The target, a DUF961 domain-containing protein from Eubacteriales: MNILDVTIDAIASVGKNLLLTDVRPYYAYEGNKKLDKVVGYRYDVVMPEKKFEKLSVKIEGQQKIELSDSIDYLPVEFDGLKLRLYNLSGGYNVSATANNVRVVKRE

The starting design, an 88-residue helical minibinder: GPSAAELEAMGDLSEAAADKMLAIYEGQPETREELIDLFDMQEYLVEKGASDDEILEVKERMIRIVRGNPAAYEFMLRVYEKMAAKRQ

Predicted starting complex, target first:
Amino acid sequence: MNILDVTIDAIASVGKNLLLTDVRPYYAYEGNKKLDKVVGYRYDVVMPEKKFEKLSVKIEGQQKIELSDSIDYLPVEFDGLKLRLYNLSGGYNVSATANNVRVVKRE
Amino acid sequence: GPSAAELEAMGDLSEAAADKMLAIYEGQPETREELIDLFDMQEYLVEKGASDDEILEVKERMIRIVRGNPAAYEFMLRVYEKMAAKRQ
């Protein structure tokens, strides 16, 4: 079985209590030229249950959360979080996508 | 042309290593932004199944930027050394 074909359990891999620290647009590229079109947004989270490692999650479409410069982080949850492994030059990297993201209303 | 070390290091940067490299460029915001775009472009092209030649062109652009900064180049070599050590 090819390791790149394995389905990854996203929640088990990232844990709970994700903290959003940055949001930035991402673009499509044609060849090596950046197109003037925002495809969606990247949501950079830290994973407290995974030694506070970072994960960048891509969501197509309009920006779902705005993070002001005065806010260091927000607790969030993703809908449809999906992780895939991909291979670059003999190493493995993680690609993360989701359908939606929400601020956790645990107050 | 790029060395095997350069290609392997820049082609397999972890997100943590990429963040550390970008920190070296905090005083050069235009160059830092260009490098971010190249990292995003490599990821995009790989995910879309672009040819090895298209991906190589992106790697070559990243390597040219890194060669122009001695601290960044030294960091890239440390990344390569860690990669090589893991293969032992």

The site combined strands with neighbouring loops. Target R24, K34, R42, K54 and K58 formed salt bridges with acidic binder residues. The binder's second helix also lay against target Y29, Y86 and L88, while its first and third helices reached the loop around target S89. All structures and effects described here were predicted by a model, and none was tested experimentally.

## Round 1: positions 12 and 41

Mutating D to E at position 12 and M to R at position 41 lowered predicted affinity. Binder D12 had rested against target L88 and S89, and binder M41 against target Y29 and N32. The variant could not be placed reliably, leaving the cause unclear, and the starting sequence remained the working design.

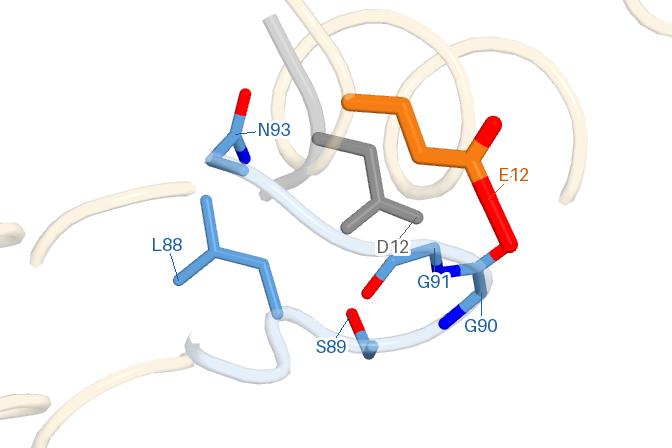
D to E at position 12 near target L88, S89 and G91, with the old side chain gray, the new one orange and target residues blue. Throughout, dashed lines are the polar contacts of just the one model drawn; the text follows the consensus of the predictions, so the two can differ.

## Round 2: positions 8, 40 and 46

E to Q at position 8, D to Y at position 40 and V to G at position 46 raised predicted affinity and were kept. In helix 2, Y40 replaced salt bridges with a hydrogen bond to target R24 and packing on R42, whose flat guanidinium group suits an aromatic partner. Binder Q8 and G46 only grazed the target, while E15 gained a hydrogen bond to target N93. No single mutation could be credited.

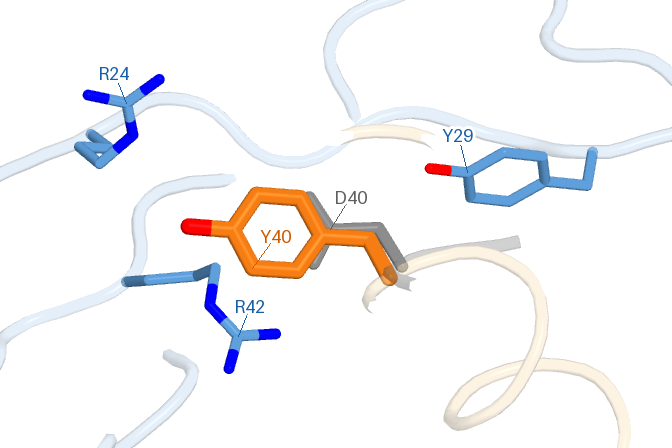
D to Y at position 40, beside target R24, Y29 and R42.

## Round 3: positions 7, 11 and 15

For L to A at position 7, G to A at position 11 and E to I at position 15, the predicted effect was positive. The binder shifted, setting A7 against target V6, A11 against target I8, and I15 against target L55 and V94. This nonpolar packing along helix 1 probably outweighed lost polar contacts, including salt bridges to target K54 and R42. All three mutations were carried forward.

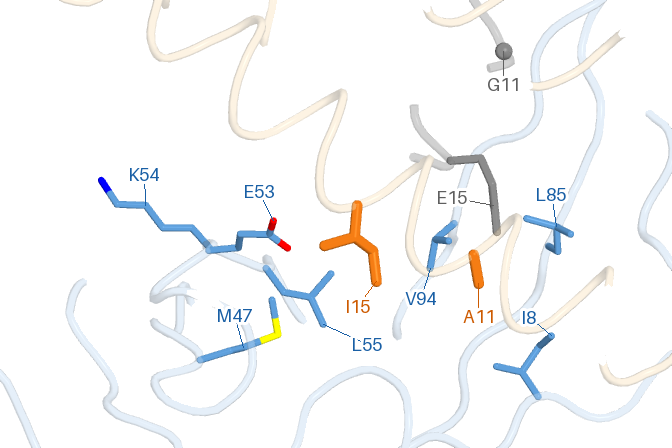
E to I at position 15 and G to A at position 11 near target I8, L55 and V94, with the old binder laid onto the new pose.

## Round 4: positions 8, 46, 47 and 59

With Q to D at position 8, G to V at position 46, E to A at position 47 and K to L at position 59, predicted affinity was far lower. No dependable pose emerged. Binder Q8 had hydrogen-bonded to target S13 and the backbone of D9, so an acid there may have been repelled by D9.

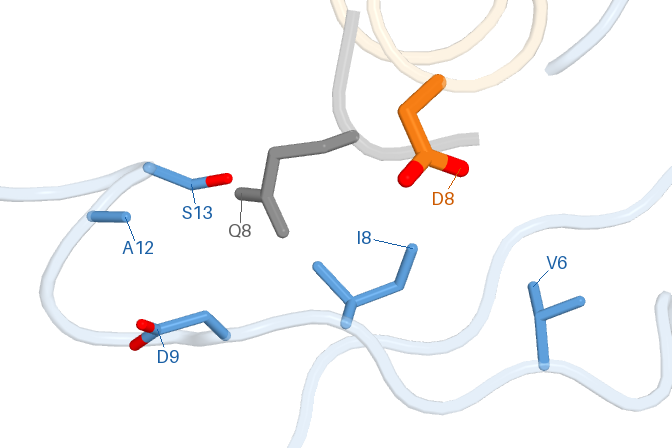
Q to D at position 8, overlaid on the earlier pose near target D9 and S13.

## Round 5: positions 11, 36 and 59

A to W at position 11, I to Q at position 36 and K to H at position 59 made binding much less likely, by the model. Binder A11 had fitted against target I8, and K59 had hydrogen-bonded to the target backbone at L88 and S89. Tryptophan was perhaps too bulky, though the pose was too uncertain to tell.

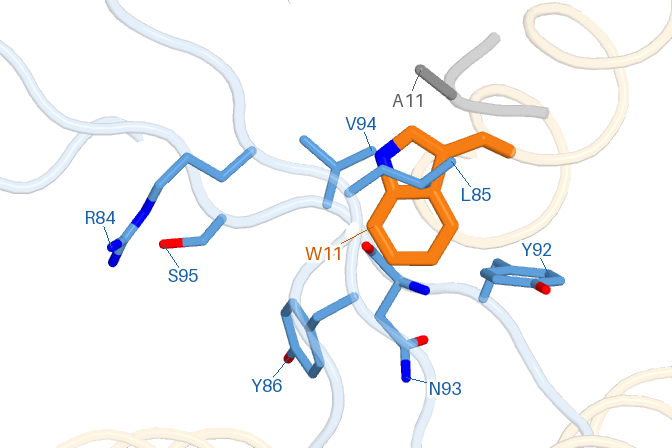
A to W at position 11, overlaid on the earlier pose near target L85, Y92 and V94.

## Round 6: positions 14, 18, 19 and 41

S to M at position 14, A to N at position 18, D to S at position 19 and M to Q at position 41 gave higher predicted affinity and entered the working design. Binder M14 traded a hydrogen bond for packing on target V94, while S19 preserved its predecessor's contacts. Binder N18 and Q41 hydrogen-bonded to target N93 and N32 respectively, plausible pairings because amides both donate and accept.

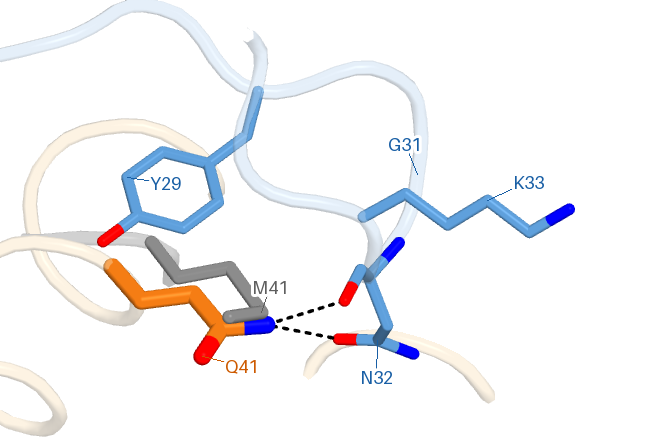
M to Q at position 41, beside target Y29 and N32.

## Round 7: positions 7, 8 and 40

A to I at position 7, Q to M at position 8 and Y to K at position 40 had a strongly negative predicted effect. The model found no convincing placement. Methionine could not replace binder Q8's hydrogen bonds, and lysine put positive charge where tyrosine had met target R42; either may have contributed.

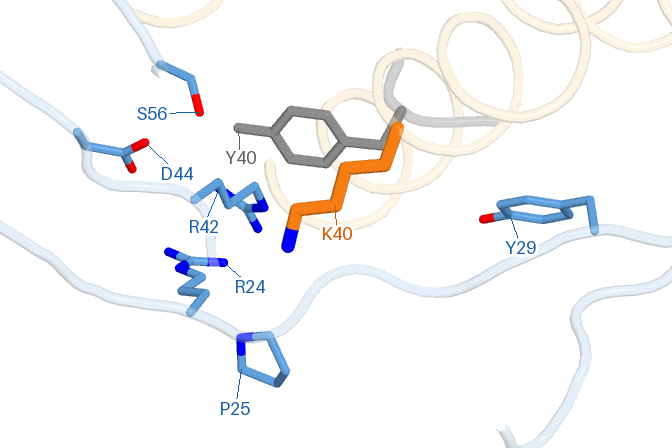
Y to K at position 40, overlaid on the earlier pose near target R24, R42 and S56.

## Round 8: positions 8, 16, 43 and 57

Q to N at position 8, A to S at position 16, E to D at position 43 and E to M at position 57 left predicted affinity about the same and were not kept. The shorter N8 still hydrogen-bonded to target D9 and S13, and D43 still paired with target K58. Binder S16 gained a hydrogen bond to target E53, while position 57 lost one to target N32.

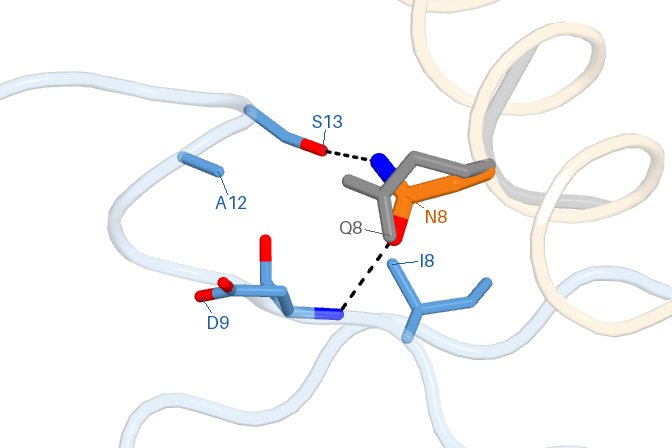
Q to N at position 8, beside target I8, D9 and S13.

## Round 9: positions 19, 40 and 47

The predicted effect of S to A at position 19, Y to D at position 40 and E to A at position 47 was roughly neutral. Both alanines gave up polar contacts, but binder D40 and E43 took over E47's links to target K58 and S95, apparently compensating. The working design stayed unchanged.

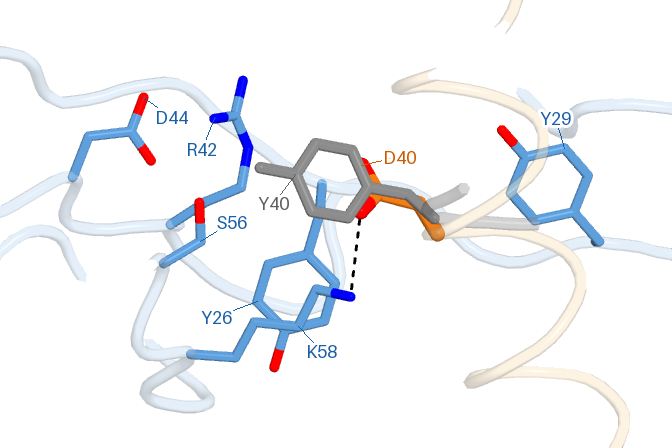
Y to D at position 40, beside target R42, S56 and K58.

## Round 10: positions 12, 33 and 43

After D to R at position 12, E to R at position 33 and E to Y at position 43, predicted affinity was much lower. The original acids had engaged target S13, R24 and K58 respectively. The variant had no trustworthy pose, but removing salt bridges while adding arginines probably suited this basic surface poorly.

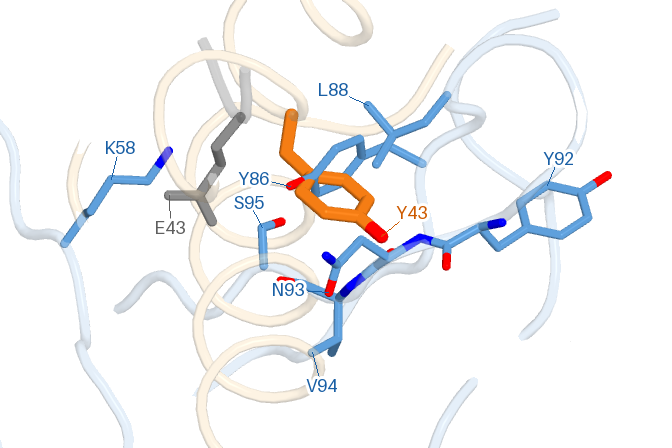
E to Y at position 43, overlaid on the earlier pose near target K58, Y86 and S95.

## Round 11: positions 7, 37, 41 and 42

A variant with A to L at position 7, D to F at position 37, Q to D at position 41 and Q to N at position 42 was far less likely to bind, by the model. Binder A7 had touched target V6, Q41 target Y29 and N32, and Q42 target L88. Without a reliable new pose, the contacts could not identify the cause.

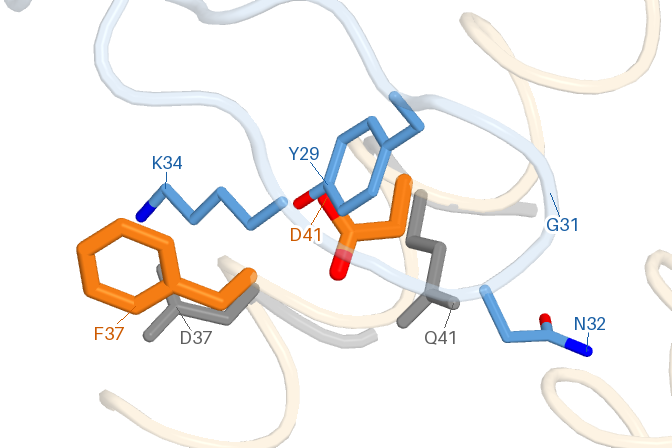
Q to D at position 41 and D to F at position 37, overlaid on the earlier pose near target Y29, N32 and K34.

## Round 12: positions 12, 33, 57 and 59

D to A at position 12, E to Y at position 33, E to K at position 57 and K to Y at position 59 sharply lowered predicted affinity. The salt bridge to target R24 disappeared, as did hydrogen bonds to target S13, N32, L88 and S89. These losses, spread over three binder helices, probably added up.

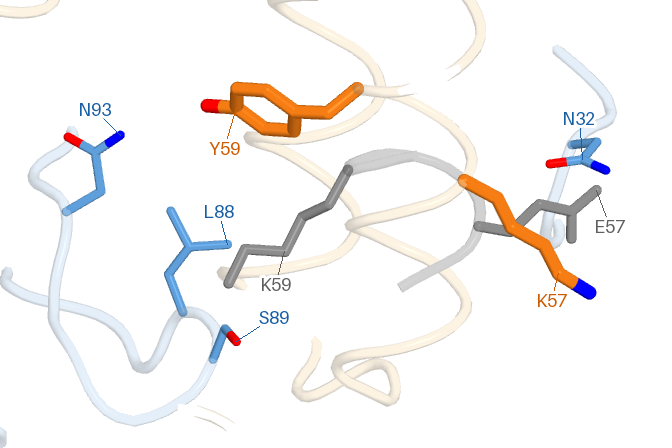
K to Y at position 59 and E to K at position 57, near target N32, L88 and S89.

## Round 13: positions 8, 11, 42 and 83

Together, Q to E at position 8, A to I at position 11, Q to L at position 42 and M to Q at position 83 had a large negative predicted effect. The binder shifted, and its N-terminal stretch lost contacts with target L4, V6, I8 and D9. Repulsion at position 8 or crowding at position 11 could explain this.

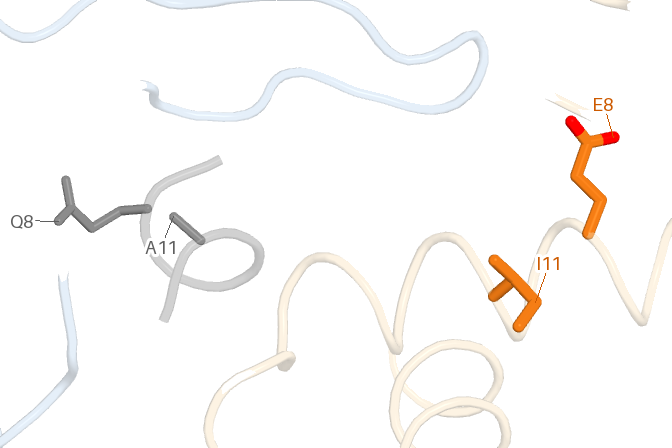
Q to E at position 8 and A to I at position 11, with the old binder laid onto the new pose and no target residue near enough to draw.

## Round 14: positions 40, 47 and 59

With Y to D at position 40, E to A at position 47 and K to L at position 59, predicted affinity hardly changed, and the working design stood. Binder D40 bridged target R42 and K58, perhaps covering for E47. Binder L59 lost hydrogen bonds but still rested against target L88, suggesting that lysine was dispensable.

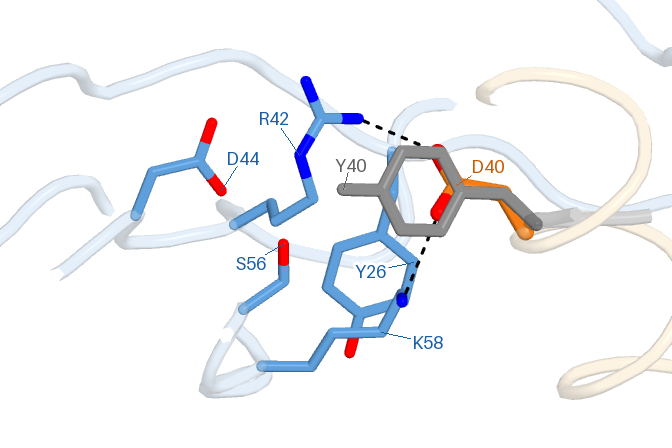
Y to D at position 40, near target R42 and K58.

## Round 15: positions 14 and 86

M to L at position 14 and K to L at position 86 made binding more likely, by the model, and both were adopted. Binder L14 added target Y92 to its packing partners N93 and V94, suggesting a better fit along that strand. Binder K20 also gained a salt bridge to target E53. L86 made no lasting target contact, though an indirect contribution remained possible.

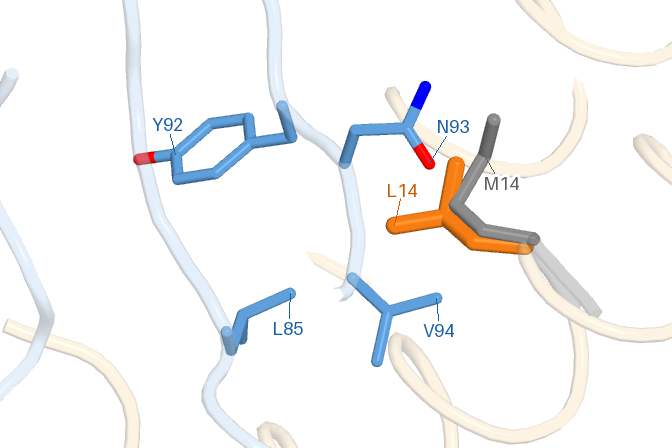
M to L at position 14, beside target Y92, N93 and V94.

## Round 16: positions 43, 83 and 87

E to N at position 43, M to Q at position 83 and R to I at position 87 gave lower predicted affinity. Both helix 4 replacements still lay against target Y92. Binder N43 reduced the salt bridge with target K58 to a hydrogen bond, a plausible cause, although N18 also lost its bond to target N93.

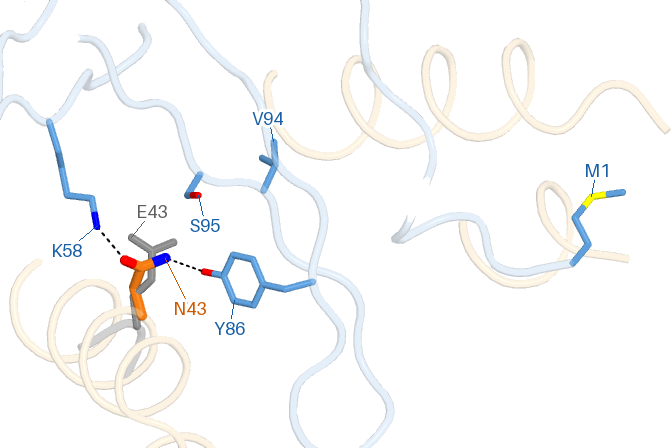
E to N at position 43, beside target K58 and Y86.

## What the target favored

The best design came from round 15, with far higher predicted affinity than the start: GPSAAEAQAMADLLIAANSKMLAIYEGQPETREELIDLFYQQEYLGEKGASDDEILEVKERMIRIVRGNPAAYEFMLRVYEKMAALRQ

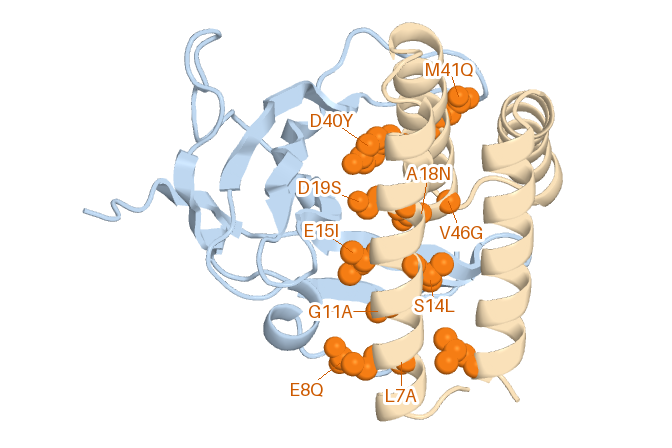
The final complex, with the target pale blue, the binder pale orange and side chains differing from the start as orange spheres.

The retained binder residues were A7, Q8, A11, L14, I15, N18, S19, Y40, Q41, G46 and L86. Because mutations came in groups, individual preferences remained inferences.

On helix 1, the predictions favored small side chains at positions 7 and 11 against target V6 and I8, larger aliphatic ones at 14 and 15 against the target's strands, and a neutral amide at 8 beside target D9 and S13. On helix 2, they favored glutamine at 41 for target N32 and an acid at 43 for target K58. Position 40 accepted tyrosine or aspartate, and with aspartate there, binder E47 was expendable.

The predictions argued against bulk at binder positions 7 and 11, an acid at 8, lysine at 40, either charge at 41, and stripping the acids from 12, 33 and 43.